User: The target is UPF0102 protein Csp1_11480 from Corynebacterium.

Target sequence: MDHHTATHSRNLRKVGASGEDTAAAWFTGRGYELLCRNYFTLRGEIDIILRTPESDPDHPALVFVEVKWRLDDRYGRGAEAVTPVKLAAMRHAAVRWLAENPRERTETLRFDVLDITEKEITHYEGVGEW

Starting antibody Fv, with each chain numbered sequentially: VH: EVQLVQSGAEVKKPGASVKVSCKASGYTFTDYGIYWVRQAPGQGLEWIGEINPKSGYKNFNEKFKSRATLTVDTSTSTAYLELSSLRSEDTAVYYCARRGSDGYWGQGTLVTVSS VL: DIQMTQSPSSLSASVGDRVTITCKASQNIYEYLAWFQQKPGKAPKGLIYSASSLQSGVPSRFSGSGSGTDFTLTISSLQPEDFATYYCQQKFNIPHTFGQGTKVEIK

Structure prediction before any mutation:
């Protein structure tokens, strides 16, 4: 489902778009290879898909990232843990992306969260199991 | 008023473990992350790790990852740092702090490791 | 890990002096830089966040500047209560490392 123009919310779109640009730069600056941004399916979405650098102990791995970007440091303003429902949706999208990109498949697949505020960036590796 | 109150000073022998508590009050405990920092006598600040009390997500400085455990008890609004296999180099004041713009810190807990 | 290097390690100054402390990051951290003040026997206190934004309740004589890798904390007119050790901290990537500190002493 192509919703780049249809999913606009004035405040949420601004935060999300800026946060995703920051996340992409954050990962590529650490040697990750950017493979895809804003991958959408009917069943779920993934903000960023990357391949690990050799310095990552899981390398070679594909990393499917949820980007959380908030103006506020409070977790309760929409910056929560990735729920089991959200993880399941991300897994469905990841499986579909892998079917479309079989040459990119690695033995290790990982879901990460990048939590971005105006003050700090926190990277959570391997949230939830496959 | 936001407060982080830590447990009292500890004296430990090498090889032992220590568990430092950090009780939060004056705010909703699960709304903010807690991070831990230590400071050896006469030295600078060293980031140990952090925990998100809502999700349970954790991060560690790799230096401590094999020996440090971070937990929370949301029913008591308390965060814990446990450090195992203690060495004399672990002698330090251990601080908890709340993530965010307010920068609230506990008073520190001196852990002394000596034979 | 991102290394944070402060200069100088210590300095002596008089009340009323302009004091400048620098902090260099080993890689681009954009504006994800905080400054802290620590007095003996006390926990650190946040002064500056996001490189240049003043924490609430911090006197306006404190200011921060810089981006990328080079950052500066300035005290425009040093007061008796400002004799302390100052630390920078990067908040761009874990571990959120600190600089080694700058001790500001009375001359």

Model: The structures and binding effects here are model predictions, so experiments might show something different.

User: Is the mutant with heavy S101P and light Y49N worth synthesizing for tighter binding?

Model: No, it is predicted to bind far worse. In the parent sequence, heavy Ser101 in CDR-H3 grazes target Asp73, and light Tyr49 in the framework rests against target Lys119. The mutant has no reliable pose. Proline may restrict the loop, and asparagine offers less packing surface, but their effects cannot be separated.

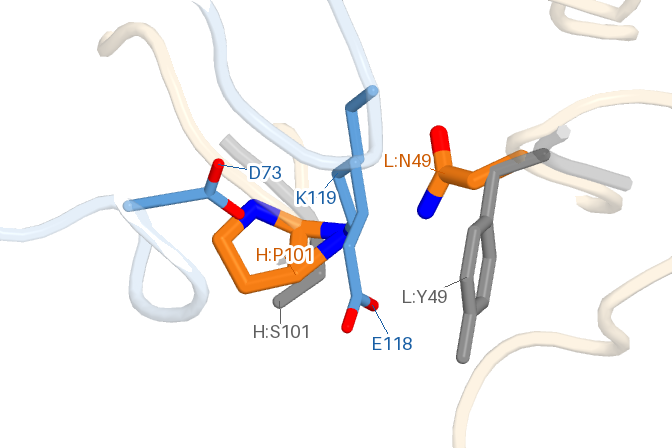
Heavy S101P and light Y49N near target Asp73, Glu118 and Lys119, with old side chains gray, new ones orange and target residues blue. Dashes in these pictures mark polar contacts in a single prediction; the description keeps to bonds found in a majority of the models.

User: What do heavy Y32Q, R99K and S101E together do to affinity?

Model: They sharply reduce predicted affinity. Heavy Tyr32 in CDR-H1 lies against target Asp73 and Arg74. Heavy Arg99 in CDR-H3 forms salt bridges with target Asp115 and Glu120 and hydrogen bonds with Tyr75 and Thr122. No dependable pose emerges for the mutant. Placing glutamate near target Asp73 could be unfavorable, but no substitution can be singled out.

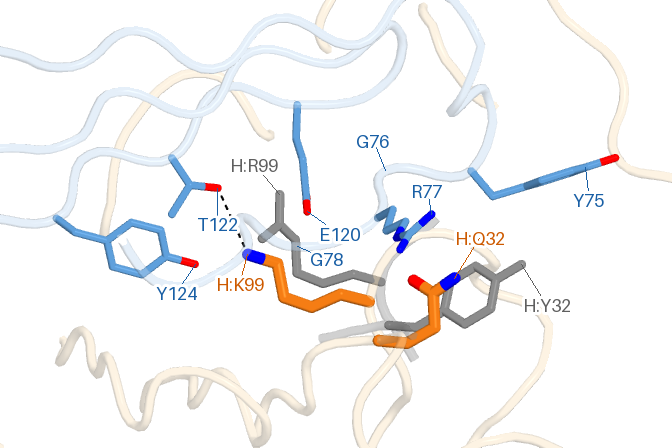
Heavy R99K and Y32Q, shown with target Tyr75, Glu120 and Thr122.

User: Would heavy Y32W, Y57V and S101K change binding relative to the parent sequence?

Model: Yes, modelled binding is much weaker, again without a trustworthy pose. Heavy Tyr57 in CDR-H2 covers target Ala81, Tyr124 and Val127 and hydrogen-bonds to the Val82 backbone. Valine lacks both its reach and its hydroxyl, although the bulkier tryptophan or the new lysine could also contribute.

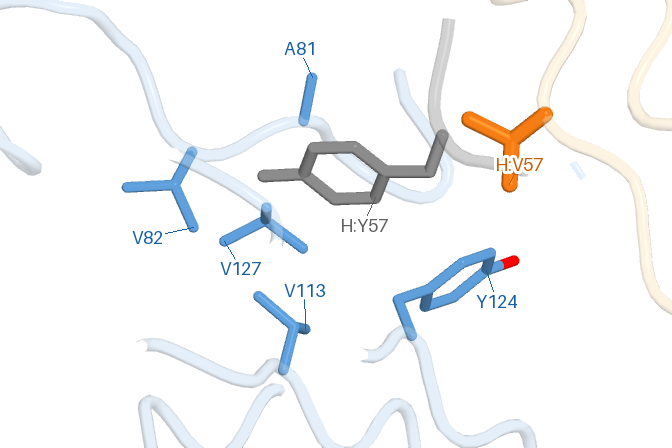
Heavy Y57V, shown with target Ala81, Val82, Tyr124 and Val127.

User: Is heavy R99K alone worth pursuing?

Model: Yes, it is predicted to bind better and becomes the parent sequence. Lysine keeps the hydrogen bond to target Thr122, though arginine's salt bridges and bond to target Tyr75 drop out in this model. Heavy Gly33 and Lys54 gain hydrogen bonds to that tyrosine, so the slimmer side chain may let neighboring loops settle. The earlier triple mutant's decline therefore probably involves Y32Q or S101E.

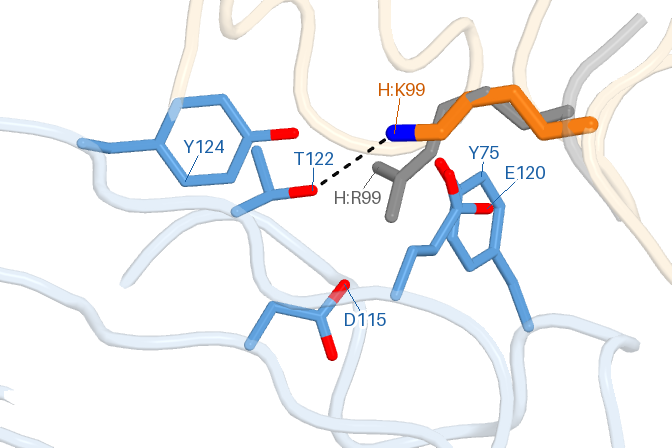
Heavy R99K, shown with target Tyr75, Asp115, Glu120 and Thr122.

User: Is the mutant with heavy Y32F, heavy Y57V and light Y49F a downgrade?

Model: Yes, a large predicted downgrade, with no reliable placement on the target. The phenylalanines remove hydroxyls from rings that touch target Asp73, Arg74 and Lys119 in the parent sequence. Valine removes the ring over target Ala81, Tyr124 and Val127. Both mutants containing Y57V fare badly, which is suggestive, but both carry other substitutions.

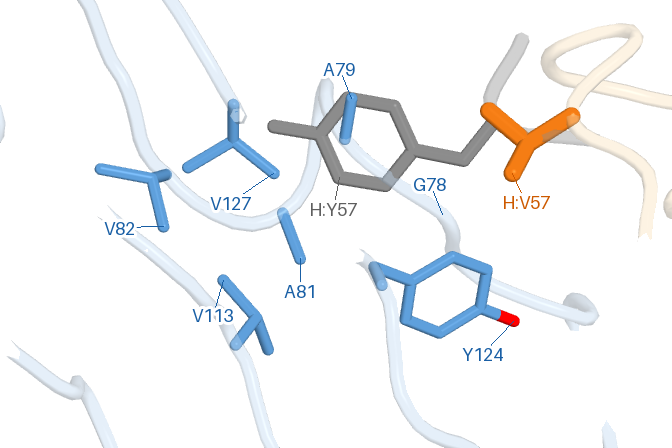
Heavy Y57V, shown with target Ala81, Tyr124 and Val127.

User: Is the mutant with heavy N52L, heavy G100D and light N93D worth making?

Model: Likely yes: computed binding improves, and all three carry forward. Heavy position 52 in CDR-H2 trades contact with target Tyr75 for leucine packing against Ala79 and Tyr124. Heavy Gly100 only brushes the target, whereas aspartate hydrogen-bonds to target Thr117 and, through backbone, to Glu120, despite their like charges. Light Asp93 in CDR-L3 keeps asparagine's contacts with target Trp26 and Arg30 and adds a salt bridge to the arginine.

Light Lys91 also gains a salt bridge with target Glu120, while heavy Tyr32 loses its packing. The gain belongs to the combination.

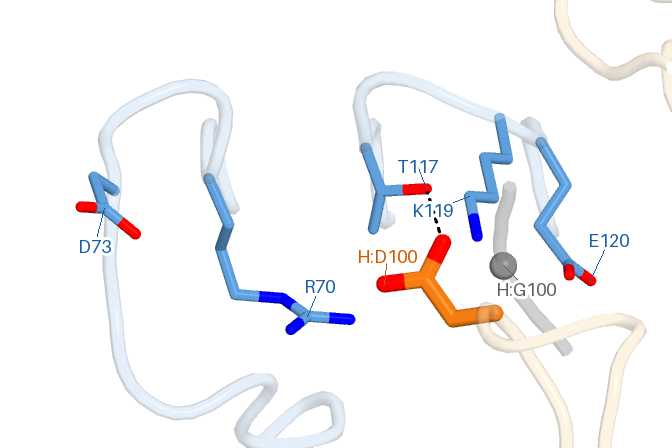
Heavy G100D, shown with target Arg70, Thr117 and Glu120.

User: What do light Y30W and E31N do to affinity?

Model: They raise predicted affinity, and this mutant becomes the parent sequence. Light Tyr30 in CDR-L1 makes no lasting contact, but tryptophan reaches target Thr22, Ala25 and Trp26 on a helix and Ile121 on a strand. Light position 31 has no stable contact before or after. Covering that largely nonpolar patch is the likelier explanation, though neither substitution is tested alone.

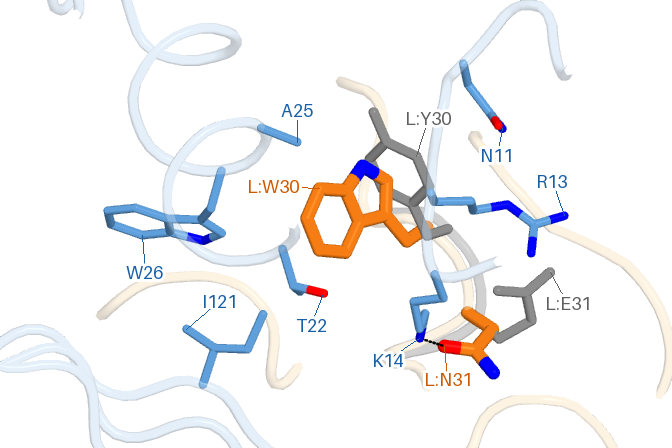
Light Y30W and E31N, shown with target Thr22, Ala25, Trp26 and Ile121.

User: Would heavy Y32K make the antibody bind any differently?

Model: No, predicted binding is essentially the same, so the parent sequence stays. Heavy Tyr32 now only skims target Gly76, and lysine makes no persistent contact. Heavy Asp100 loses a salt bridge with target Arg70, but two like-charge approaches also disappear, perhaps compensating.

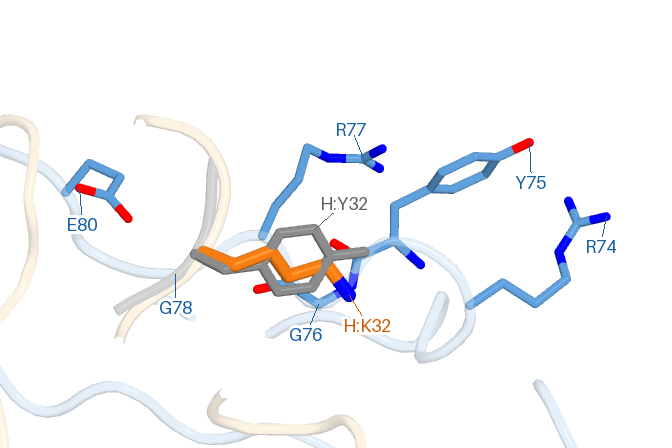
Heavy Y32K beside the target loop containing Gly76, Arg77 and Glu80.

User: Is light F92Y worth pursuing?

Model: No, it is expected to bind worse. Both residues at this CDR-L3 position pack against target Trp26 and Ile121 and make a backbone hydrogen bond to Trp26. Tyrosine also touches target Arg30, but light Trp30 loses contact with target Thr22 and Ala25. The added hydroxyl may disturb how the two binder rings share the helix.

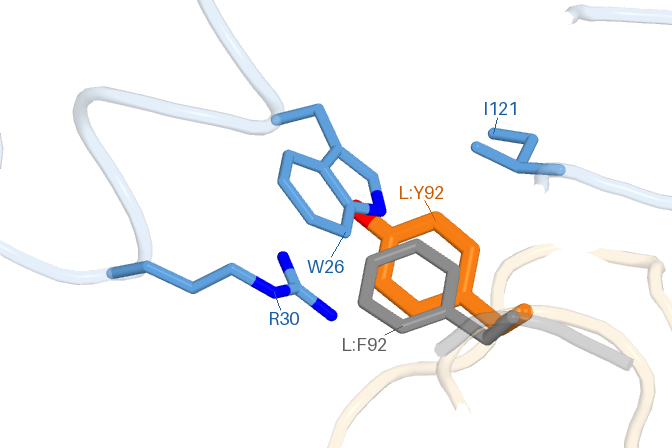
Light F92Y, shown with target Trp26, Arg30 and Ile121.

User: Should heavy L52F with S55L count as a downgrade?

Model: Yes, a severe one in the predictions. Heavy position 52 moves from target Tyr124 to Thr122, and heavy position 55 from target Ala81 to Ala79 and Glu80. The pose shifts: heavy Lys54 gains a salt bridge with target Glu80, but heavy Tyr57 leaves target Val127 and heavy Asn59 loses its bond to the target His123 backbone. Two larger side chains may overcrowd CDR-H2.

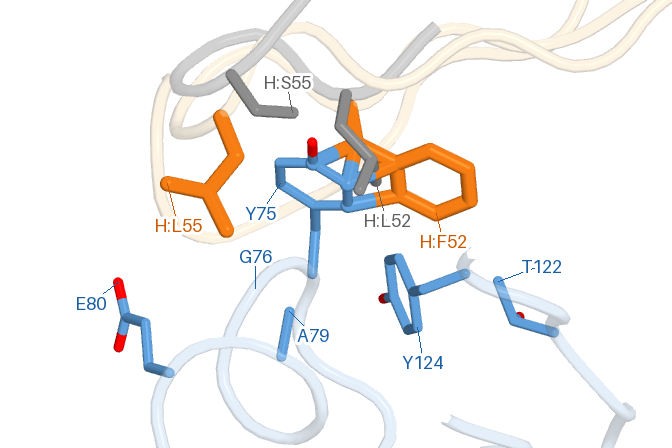
Heavy L52F and S55L near target Ala79, Glu80, Thr122 and Tyr124, with the old binder laid onto the new pose.

User: Is heavy N59T with D100Y worth synthesizing?

Model: No, modelled binding is far worse. Threonine preserves heavy Asn59's contacts with target His123 and Tyr124. Heavy Tyr100 gives up aspartate's salt bridge to target Arg70 and hydrogen bonds to Thr117 and Glu120, bonding instead to Asp115 and Lys119. That makes D100Y the likelier cause, despite relieving charge repulsion, though N59T cannot be excluded.

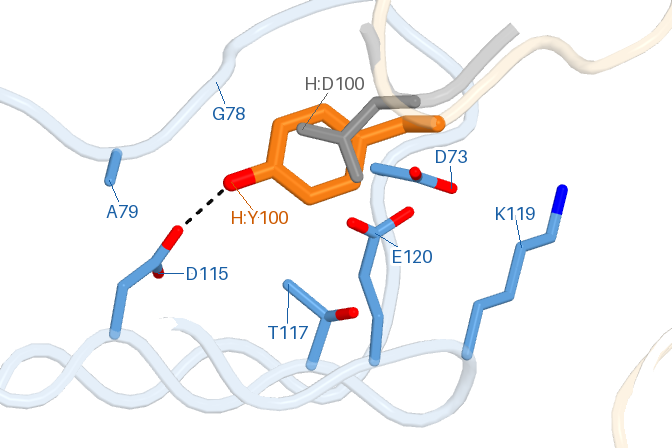
Heavy D100Y, shown with target Asp115, Thr117, Lys119 and Glu120.

User: What does heavy Y57F do to affinity?

Model: It lowers predicted affinity. Phenylalanine covers the same target residues, Ala81, Tyr124 and Val127, while heavy Asp100 loses packing against target Glu120. The hydroxyl appears to matter, but the contacts do not show why: the starting design's bond to target Val82 is already absent from the parent sequence.

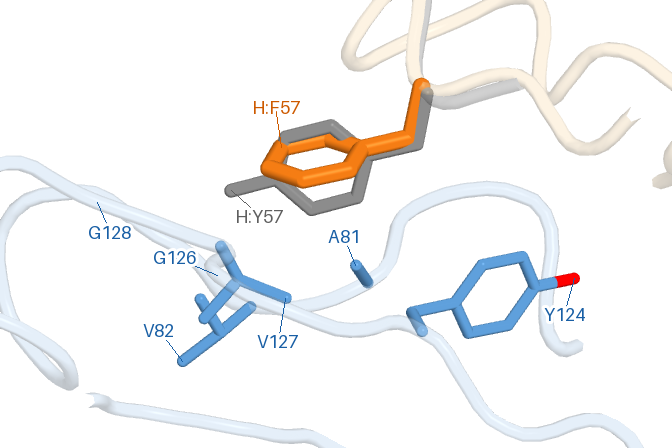
Heavy Y57F, shown with target Ala81, Val82, Tyr124 and Val127.

User: Would heavy Y32H bind differently from the parent sequence?

Model: No, computed binding is about level, and the substitution is not kept. Tyrosine grazes target Gly76, and histidine only brushes Gly76, Arg77 and Gly78. As with Y32K, the bridge from heavy Asp100 to target Arg70 disappears without evident cost, suggesting that neither it nor heavy position 32 is essential here.

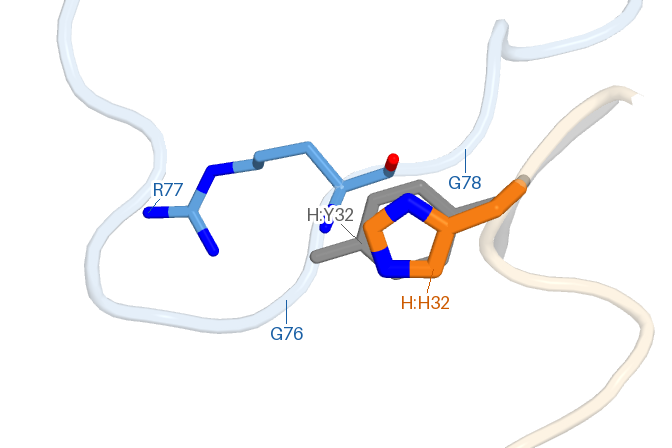
Heavy Y32H beside target Gly76, Arg77 and Gly78.

User: Is the mutant with heavy Y57L, light Q27E and light K91V worth pursuing?

Model: No, it is predicted to bind worse. Heavy Leu57 keeps target Tyr124 and Val127 but loses Ala81. Light Glu27 turns glutamine's hydrogen bond with target Arg30 into a salt bridge. Light Val91 retains the backbone bond to target Ile121 but loses lysine's Glu120 salt bridge and Lys119 packing. The losses plausibly outweigh the new charge pair.

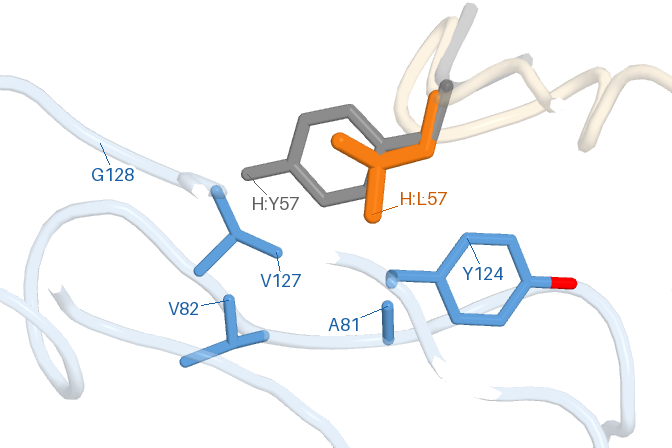
Heavy Y57L, shown with target Ala81, Tyr124 and Val127.

User: Which design is best overall?

Model: The one with heavy N52L, R99K and G100D and light Y30W, E31N and N93D. It is predicted to bind far better than the start, with a confidently modelled interface.

Its sequence is: VH: EVQLVQSGAEVKKPGASVKVSCKASGYTFTDYGIYWVRQAPGQGLEWIGEILPKSGYKNFNEKFKSRATLTVDTSTSTAYLELSSLRSEDTAVYYCARKDSDGYWGQGTLVTVSS VL: DIQMTQSPSSLSASVGDRVTITCKASQNIWNYLAWFQQKPGKAPKGLIYSASSLQSGVPSRFSGSGSGTDFTLTISSLQPEDFATYYCQQKFDIPHTFGQGTKVEIK

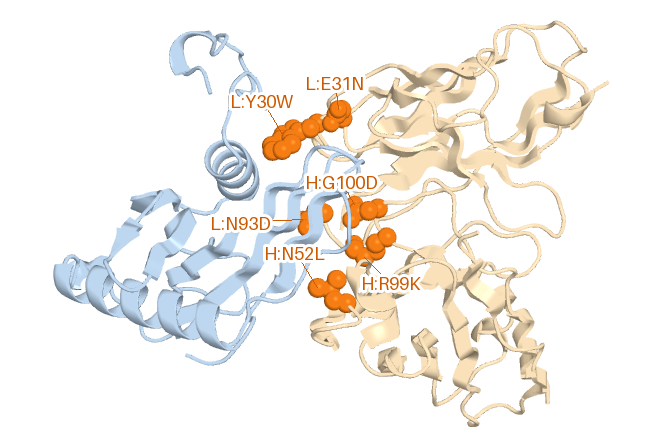
The whole final complex, with the target pale blue, the binder pale orange and side chains that differ from the start as orange spheres.

User: What does this target want from a binder?

Model: The predictions favor nonpolar rings on the target patch around Trp26 and Ile121, supplied by light Trp30 and Phe92, with acidic light Asp93 beside target Arg30. Along target Thr117 to His123, they favor hydrogen bonds from light Tyr32 and His96 and heavy Asn59 and Asp100. Heavy Lys99 and light Lys91 both pair with target Glu120 in the final model, and lysine is preferred to arginine at heavy 99. Around target Tyr124, the favored arrangement is heavy Leu52 and Tyr57, with small Ser55 against target Ala81.

The predictions argue against replacing heavy Tyr57, adding a hydroxyl at light 92, enlarging heavy 52 and 55 together, or combining heavy D100Y with N59T. Heavy position 32 tolerates lysine or histidine in the final design, with no predicted gain.